Q: The target is acyl carrier protein from Bacteria, and the binder is a nanobody.
Target sequence: MNSMHAEIRSFVVTNFLFGDTSRAPGDADSLLATGVVDSTGVLELVEFLEGDLGVPVADHETVPANLDSIDNIARFVDKKRAGVSA
Starting nanobody sequence: QVQLVESGGGLVQPGGSLRLSCAASGSSFKYTVRGWYRQAPGKQRELVAHITTRGRTLYADSVKGRFTISRDNAKNTVYLQMNSLKPEDTAVYYCNEFYVVPLPSNPNILELYESWGQGTQVTVSS

This is the structural model for those sequences.
Amino acid sequence: MNSMHAEIRSFVVTNFLFGDTSRAPGDADSLLATGVVDSTGVLELVEFLEGDLGVPVADHETVPANLDSIDNIARFVDKKRAGVSA
Amino acid sequence: QVQLVESGGGLVQPGGSLRLSCAASGSSFKYTVRGWYRQAPGKQRELVAHITTRGRTLYADSVKGRFTISRDNAKNTVYLQMNSLKPEDTAVYYCNEFYVVPLPSNPNILELYESWGQGTQVTVSS
């Protein structure tokens, strides 16, 4: 697990679970299916990505393949940063 | 290190209202939970309300509909508006701030960091 996974996990547990580490999802667990992220939580994830990580998120990118797990979010961030750098 | 200072406590009659403030100073983590807890004599400290940096809230069942937590990011201050106060709301109210981060030696373990204010007394008595 890299530092990006760790930062995303910290945000997810702090923001959506109010720090309850006993409910922390695994990195591959669905955030939506487990109920960790609710319908308004997607907007909070986008705000975290844009405001705290500096990753712009287009409307078409707000999909489960990018956002529905800590793994997906980390890969999305890596992809966006590599594309911006390239 | 964040330092937290509560204010706004006092004596109020049943059915009355109070607004508590919790001002933060110093450095804080970028995504935290701020909250209010209370402790009545002889009882354990209990959650009243939480608010995240992004504004997500959580309330104890005993205060839902009567208490409202809010924040003013420009003033770095969190508020607790307490309406329809009852004698059972009598307690010392503490604000806090906490977050979890991965342990550097084992990133799979999340470690809690927290700071507490010194408390403010709320007394609801006729």
């Amino acid at each position: 697990m890299n530092s990006m996974h760790a930062e995303i996990r910290s945000f997810v547990v702090t923001n959506f679970l109010f720090g309850d580490t006993s409910r922390a999802p695994g990195d591959a667990d669905s955030l939506l299916a487990t109920g960790v992220v609710d319908s308004t939580g997607v907007l909070e994830l986008v705000e975290f990505l844009e405001g705290d990580l500096g990753v712009p998120v287009a409307d078409h990118e707000t999909v489960p393949a990018n956002l529905d797990s800590i793994d997906n979010i980390a890969r999305f961030v890596d992809k966006k940063r590599a594309g911006v750098s390239a | 290190q964040v330092q937290l200072v509560e204010s706004g406590g006092g004596l109020v009659q049943p059915g009355g209202s109070l607004r508590l403030s919790c001002a933060a100073s110093g450095s804080s983590f970028k995504y935290t939970v701020r909250g209010w807890y209370r402790q009545a004599p002889g009882k354990q400290r209990e959650l009243v309300a939480h608010i995240t940096t992004r504004g997500r809230t959580l309330y104890a069942d005993s205060v839902k509909g009567r208490f409202t937590i809010s924040r003013d990011n420009a003033k770095n201050t969190v508020y607790l508006q307490m309406n329809s106060l009852k004698p059972e709301d009598t307690a010392v109210y503490y604000c806090n701030e906490f977050y979890v981060v991965p342990l550097p030696s084992n990133p799979n373990i999340l470690e809690l960091y927290e700071s507490w204010g010194q408390g403010t007394q709320v007394t609801v008595s006729s």
The structures and binding effects discussed here are computed, plausible perhaps, but not measured. Residues are numbered sequentially along each chain. The running best is called the template, and at first that is the starting nanobody. Take the first mutant: R to L at position 54, in CDR2. How does it compare?

A: It is a better predicted binder, and L54 joins the template. R54 packs against the target's F11 and E47, bonds to the backbone of E47 and forms a salt bridge with D52. L54 gives up the polar contacts but still packs on F11 and E47, and adds E44. Nearby, the binder's K30 swaps a salt bridge with E7 for a hydrogen bond to the backbone of G51. A plausible reason is that a greasy side chain suits F11 better than a charged one.

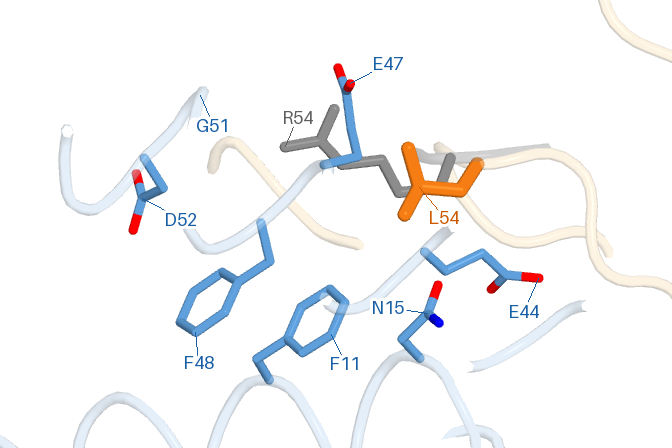
R to L at position 54, with the old side chain in gray, the new one in orange and target residues including F11, E44, E47 and D52 in blue. Dashes in these pictures mark polar contacts in a single prediction; some don't hold up in repeat predictions, and the text doesn't count them.

Q: Next, T to D at position 52, also in CDR2. What does this edit do?

A: It is predicted to diminish binding severely, so T52 stays. In the template, T52 hydrogen-bonds to the target's N15 and packs on N15 and F18. For the mutant, the model settles on no reliable arrangement, so there are no new contacts to interpret. One possible cause is charge: aspartate brings a negative side chain to a target surface already rich in acids, such as E44.

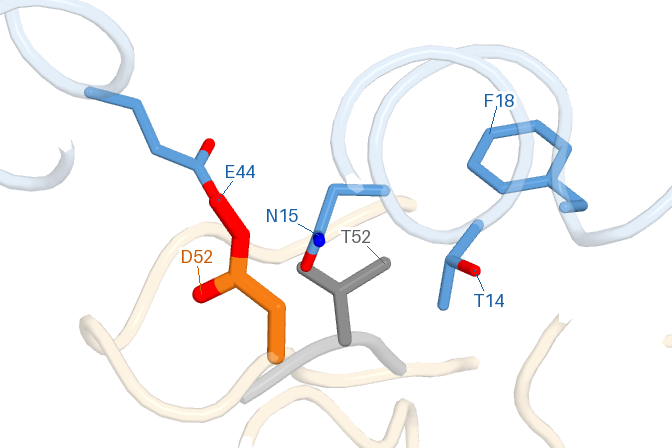
T to D at position 52, shown with T14, N15, F18 and E44 of the target.

Q: The third mutant carries two edits: R to I at position 56 in CDR2, and V to A at position 101 in CDR3. How does the pair fare?

A: Far inferior by the score, and neither edit is kept. R56 packs on the target's F16 and F18 and makes salt bridges with D38 and E44; I56 retains only packing on E44. T52 also loses its contacts with N15. Position 101 grazes S10 both before and after. The loss of a positive charge facing two acids probably matters, but the pair cannot say how much each edit contributes.

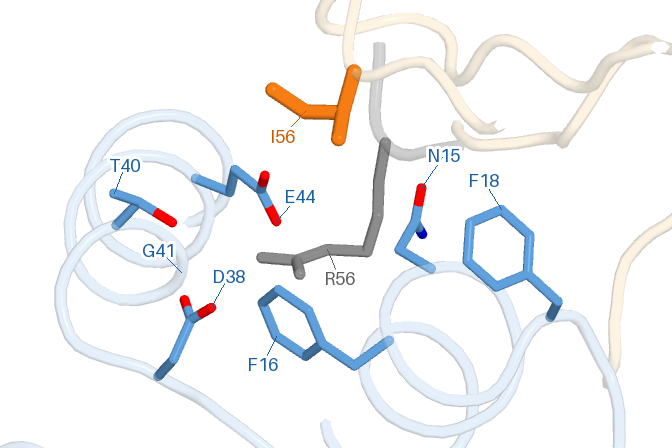
R to I at position 56, shown with target residues including F16, F18, D38 and E44.

Q: What about K to R at position 30, in CDR1?

A: The score hardly moves, and the template keeps K30. Lysine bonds to the backbone of the target's G51, whereas arginine packs on D52 and forms a salt bridge with it. Both side chains are positively charged, which may be why one arrangement substitutes for the other.

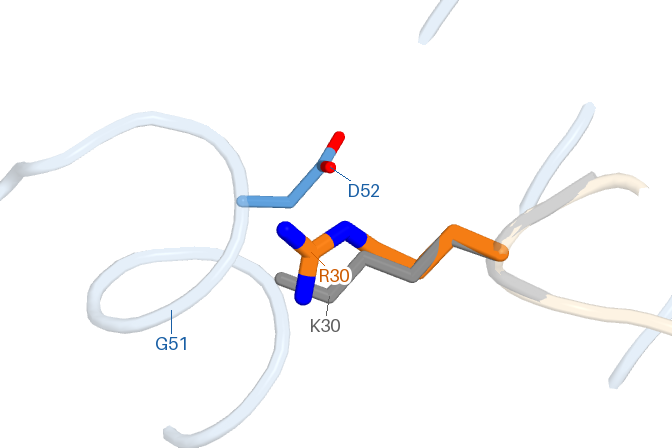
K to R at position 30, shown with G51 and D52 of the target.

Q: And T to I at position 57, in CDR2?

A: This one is level with the template, which stays as it is. Threonine only grazes the target's F18, and so does isoleucine. The binder's N108 loses its packing on M1, with no visible effect on the ranking. A side chain with so little contact probably has little to gain or lose.

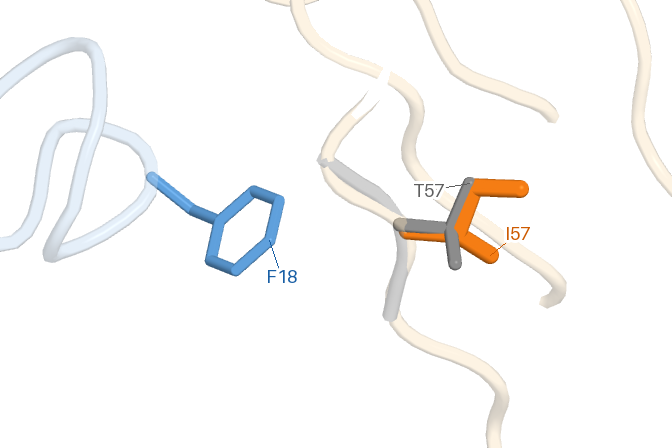
T to I at position 57, shown with F18 of the target.

Q: Now L to D at position 58, again in CDR2, where the leucine packs on F18.

A: The prediction is essentially unchanged, and L58 is retained. D58 still packs on the target's F18, while N108 again loses M1. Swapping a greasy side chain for a charged one might be expected to cost something against an aromatic ring; the contacts do not explain why it doesn't.

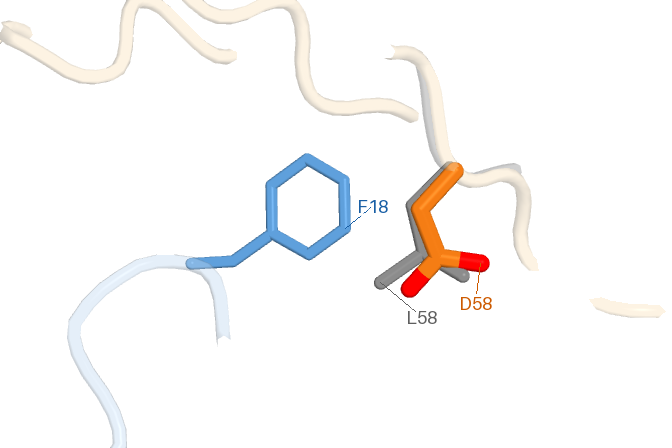
L to D at position 58, shown with F18 of the target.

Q: Moving to CDR3, how does L to V at position 110 turn out?

A: The modelled interface deteriorates, so L110 remains. Leucine packs on the target's R9, S10, V13 and T21; valine reaches only R9 and T21. The binder's V100 also loses a backbone hydrogen bond to S10, though K30 gains a salt bridge with D52. Valine is smaller, which likely leaves the contact with V13 unfilled.

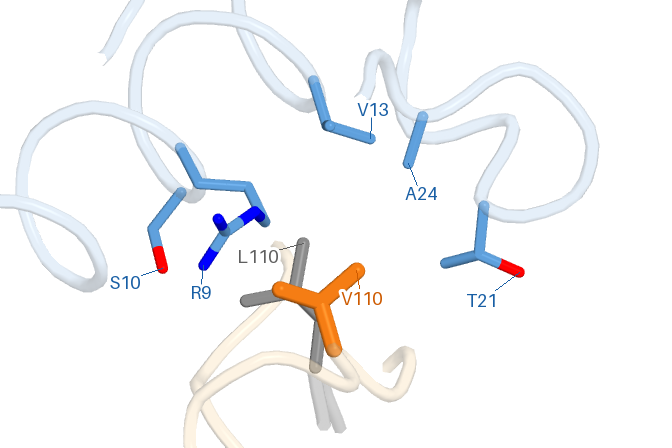
L to V at position 110, shown with target residues including R9, S10, V13 and T21.

Q: The next mutant combines Y to K at position 31 in CDR1 with N to L at position 108 in CDR3. What is the result?

A: A much poorer predicted binder; both edits are dropped. Y31 packs on the target's F11, F48 and D52, but K31 merely brushes D52. N108 packs on M1, while L108 just touches R9. Elsewhere, K30 loses its bond to G51, T52 trades N15 for E44, and R56 no longer packs on F18. Lysine has no aromatic ring to set against F11 and F48, a likely part of the problem, but the two edits are not separated.

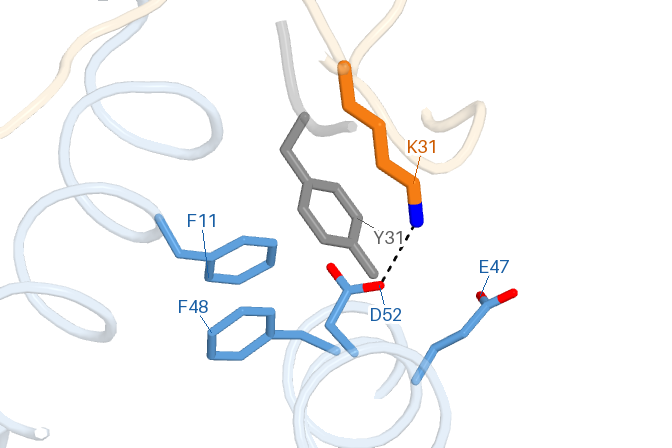
Y to K at position 31, shown with F11, E47, F48 and D52 of the target.

Q: Back to position 101 in CDR3, this time V to F.

A: The edit is predicted to boost binding, and F101 enters the template. Where valine barely meets S10, phenylalanine packs on the target's A6, E7 and S10. K30 now packs on D52 and forms a salt bridge with it, and P102 reaches R9. Some contacts go in exchange, including N108 on M1. The larger aromatic side chain probably covers surface that valine is too small to reach.

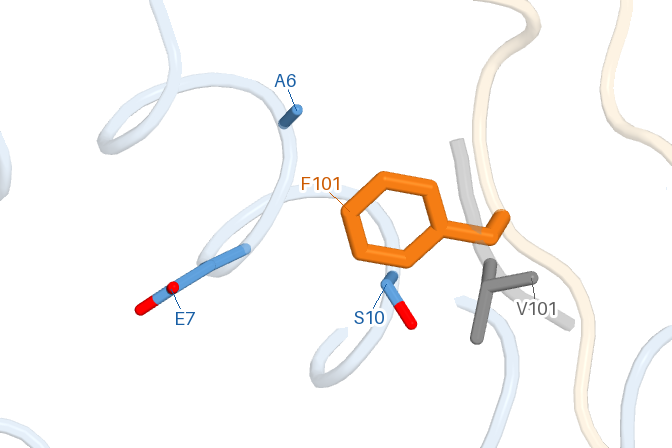
V to F at position 101, shown with A6, E7 and S10 of the target.

Q: Another double: Y to Q at position 31 in CDR1, and T to I at position 57 in CDR2. Does the pair help or hurt?

A: It is superior by the score, and both edits are carried forward. Q31 keeps the tyrosine's packing on the target's F11, F48 and D52 and adds a hydrogen bond to D52, though K30 loses its salt bridge there. I57 grazes F18 just as T57 does. The isoleucine alone made no difference on an earlier template, so the polar glutamine beside D52 is the likelier source of the gain, without being proven so.

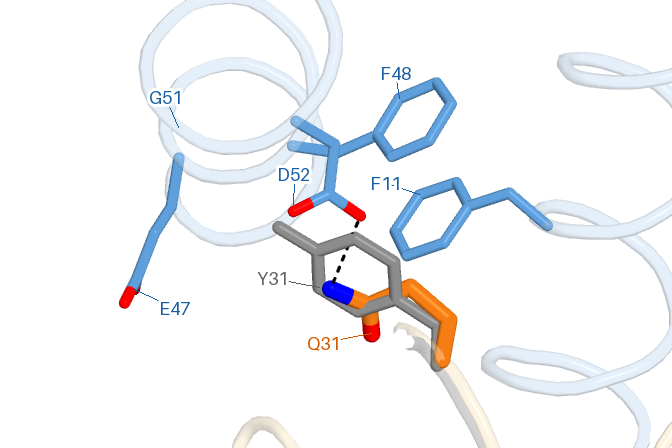
Y to Q at position 31, shown with target residues including F11, F48 and D52.

Q: What happens with F to A at position 101, in the new template?

A: The mutant is inferior by the score, and F101 stays. The phenylalanine's packing on the target's A6, E7 and S10 shrinks to a light touch on S10, and the binder's Y99 loses T14. This agrees with the V to F result: a large side chain seems to be worth having here.

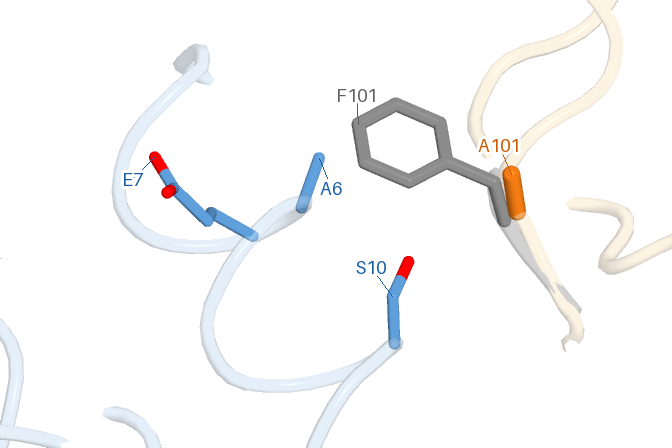
F to A at position 101, shown with A6, E7 and S10 of the target.

Q: Consider R to K at position 56 together with L to F at position 58, both in CDR2.

A: Binding is predicted to fall sharply, so the template is unchanged. K56 packs on the target's F18 and E44, but loses F16 and the salt bridges that R56 makes with D38 and E44. F58 packs on F18 as L58 does. The lost charge pairing is a reasonable suspect, although the phenylalanine cannot be cleared.

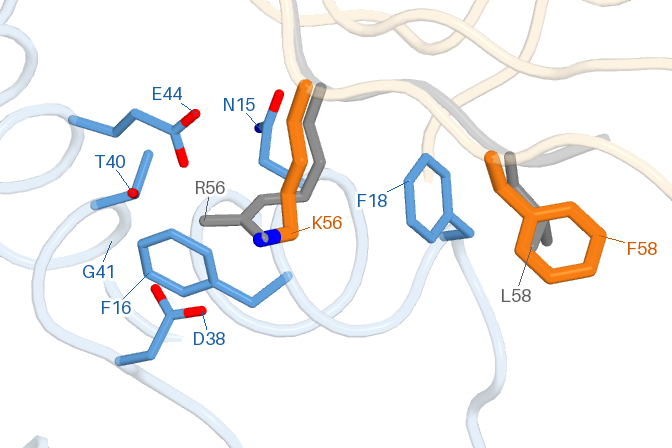
R to K at position 56 and L to F at position 58, shown with target residues including F16, F18, D38 and E44.

Q: And P to Q at position 102, in CDR3?

A: A poorer predicted binder; P102 is kept. Q102 still packs on the target's A6 and gains hydrogen bonds, one to R9 and one from its backbone to S10. Yet its neighbor F101 loses A6 and E7, and Y99 loses T14. The new polar contacts apparently do not repay the packing lost around them.

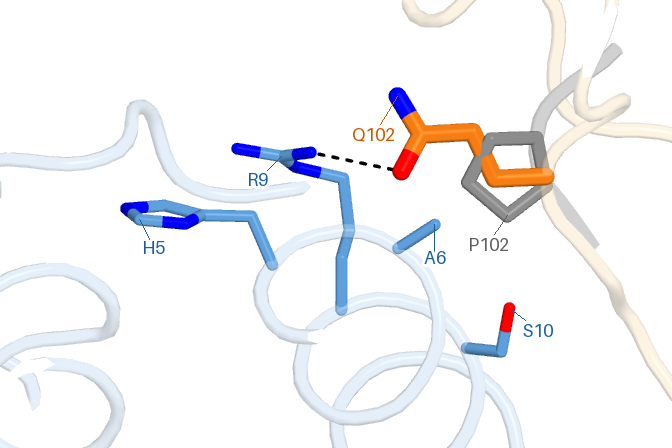
P to Q at position 102, shown with H5, A6, R9 and S10 of the target.

Q: Position 58 in CDR2 comes up again, now as L to P alone.

A: The modelled interface deteriorates badly, and L58 stays. P58 still packs on the target's F18, so the direct contact is not the explanation. The changes lie elsewhere: K30 loses D52, Q31 loses its packing on F11 and D52, and T52 and T53 form new hydrogen bonds to E44 and N15. Proline's rigidity may disturb the loop, but that is only an inference.

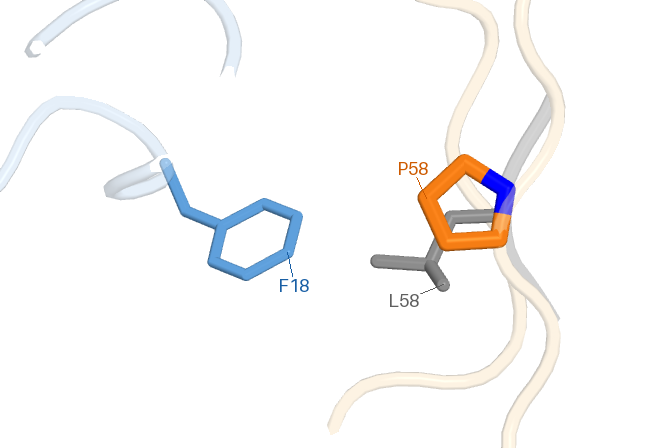
L to P at position 58, with the old binder laid onto the new pose and F18 of the target shown.

Q: Next, L to Y at position 58 in CDR2 with Y to D at position 99 in CDR3.

A: This pair is far inferior by the score and is not adopted. Y58 keeps the packing on the target's F18. D99 replaces Y99's packing on T14 with a hydrogen bond, V100 loses its backbone bond to T14, and F101 drops A6 and E7. Losing a large aromatic side chain at 99 may contribute, but the two effects cannot be divided.

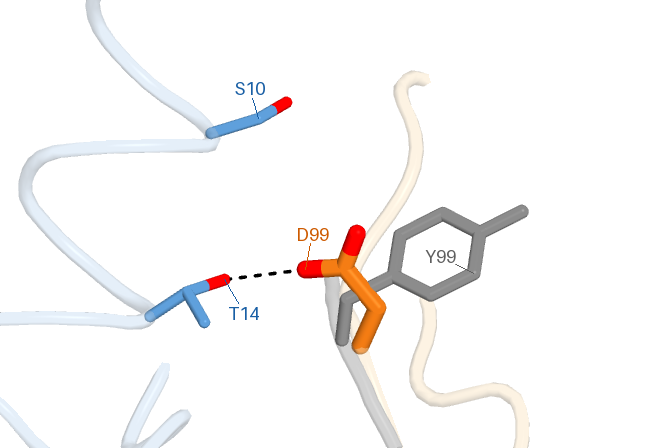
Y to D at position 99, shown with S10 and T14 of the target.

Q: How about P to M at position 107, in CDR3?

A: No real change is predicted, and P107 remains. The backbone hydrogen bond to the target's R9 survives, and methionine adds packing on M1 and A6. Why that extra contact brings no benefit is not evident from the model.

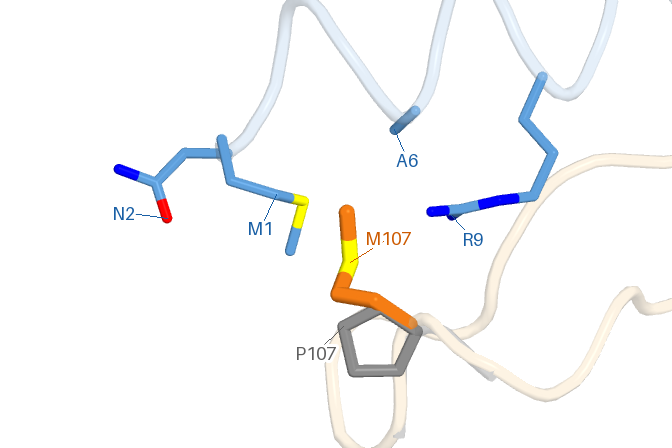
P to M at position 107, shown with M1, N2, A6 and R9 of the target.

Q: L to V at position 110 in CDR3 returns, joined by F to L at position 29 in CDR1.

A: The pair is predicted to diminish binding greatly, and the template stands. V110 again loses the target's V13 while keeping R9 and T21. F29 only skims S10, and L29 has no lasting contact. Y99 loses T14, and F101 loses A6 and E7. The smaller valine was harmful alone on an earlier template, so it probably contributes here; the share due to position 29 is unknown.

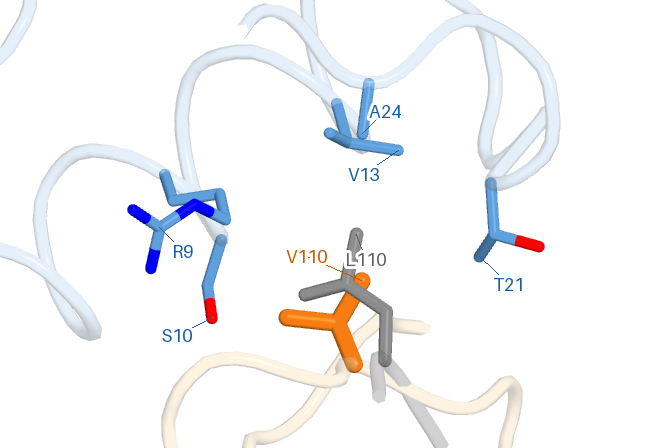
L to V at position 110, shown with target residues including R9, V13 and T21.

Q: Two more CDR3 edits together: V to A at position 100 and P to I at position 102.

A: A far poorer predicted binder, with neither edit kept. A100 holds its backbone bonds to the target's S10 and T14 and its packing on V13, but loses G19 and T21. I102 keeps A6 and loses R9. F101 loses all its packing, while F98 and L112 gain G19. Alanine's small size fits the contacts lost at 100, but the blame cannot be assigned.

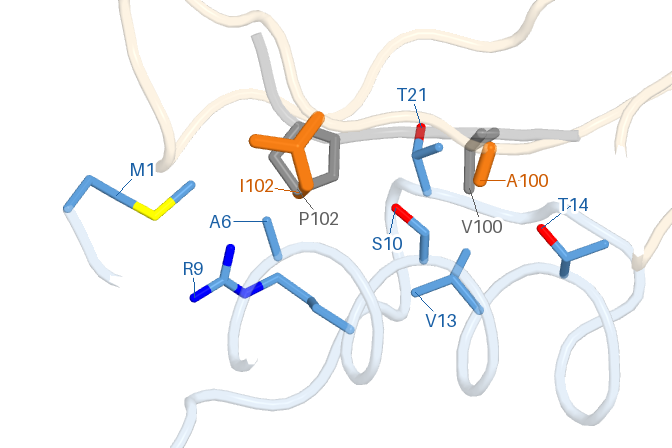
V to A at position 100 and P to I at position 102, shown with target residues including A6, R9, V13 and T21.

Q: Finally, R to K at position 56 in CDR2 with Y to L at position 99 in CDR3.

A: The score drops steeply, and the template is left alone. K56 keeps packing on the target's F16 and F18 but loses the salt bridges with D38 and E44. L99 still packs on T14. The missing charge pairing is the clearest difference, though losing the aromatic ring at 99 could matter too.

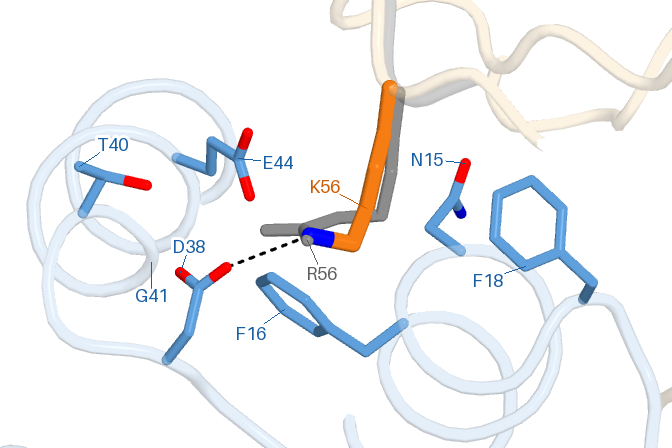
R to K at position 56, shown with target residues including F16, F18, D38 and E44.

Q: Which design stands at the end?

A: The template carrying Q31, L54, I57 and F101, a far better predicted binder than the starting nanobody.
Final nanobody sequence: QVQLVESGGGLVQPGGSLRLSCAASGSSFKQTVRGWYRQAPGKQRELVAHITTLGRILYADSVKGRFTISRDNAKNTVYLQMNSLKPEDTAVYYCNEFYVFPLPSNPNILELYESWGQGTQVTVSS

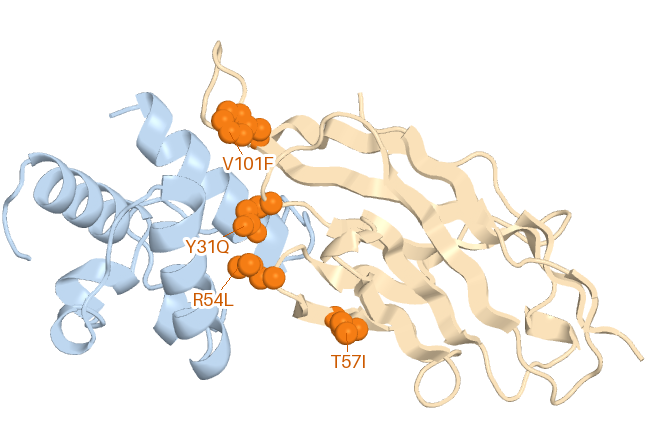
The whole final complex, with the target in pale blue, the binder in pale orange and the side chains that differ from the start as orange spheres.

Q: What does this target want from a binder?

A: The predictions favor greasy side chains of the right size, with charge placed where it meets an acid. Position 101 has the clearest support: phenylalanine gains against A6, E7 and S10, and alanine loses. Position 54 favors leucine near F11, and 110 favors leucine over the smaller valine.

Position 56 should probably stay arginine, facing D38 and E44; isoleucine and lysine both accompany large losses, though always with a second edit. At 31, glutamine near F11, F48 and D52 looks favorable, while lysine looks risky, each judged only in a pair. Keep threonine at 52, beside N15 and F18, and avoid aspartate there. Proline at 102 is preferred to glutamine.

Position 58 is harder to read: aspartate is tolerated on an earlier template, proline is harmful, and the aromatic edits were never tested alone. Valine at 100 and tyrosine at 99 are sensible to keep, on evidence from pairs only. Positions 30, 57 and 107 tolerate the single edits tried, so they offer freedom rather than obvious gains. Above all, a new contact is no guarantee of a better score, especially when neighboring residues lose theirs.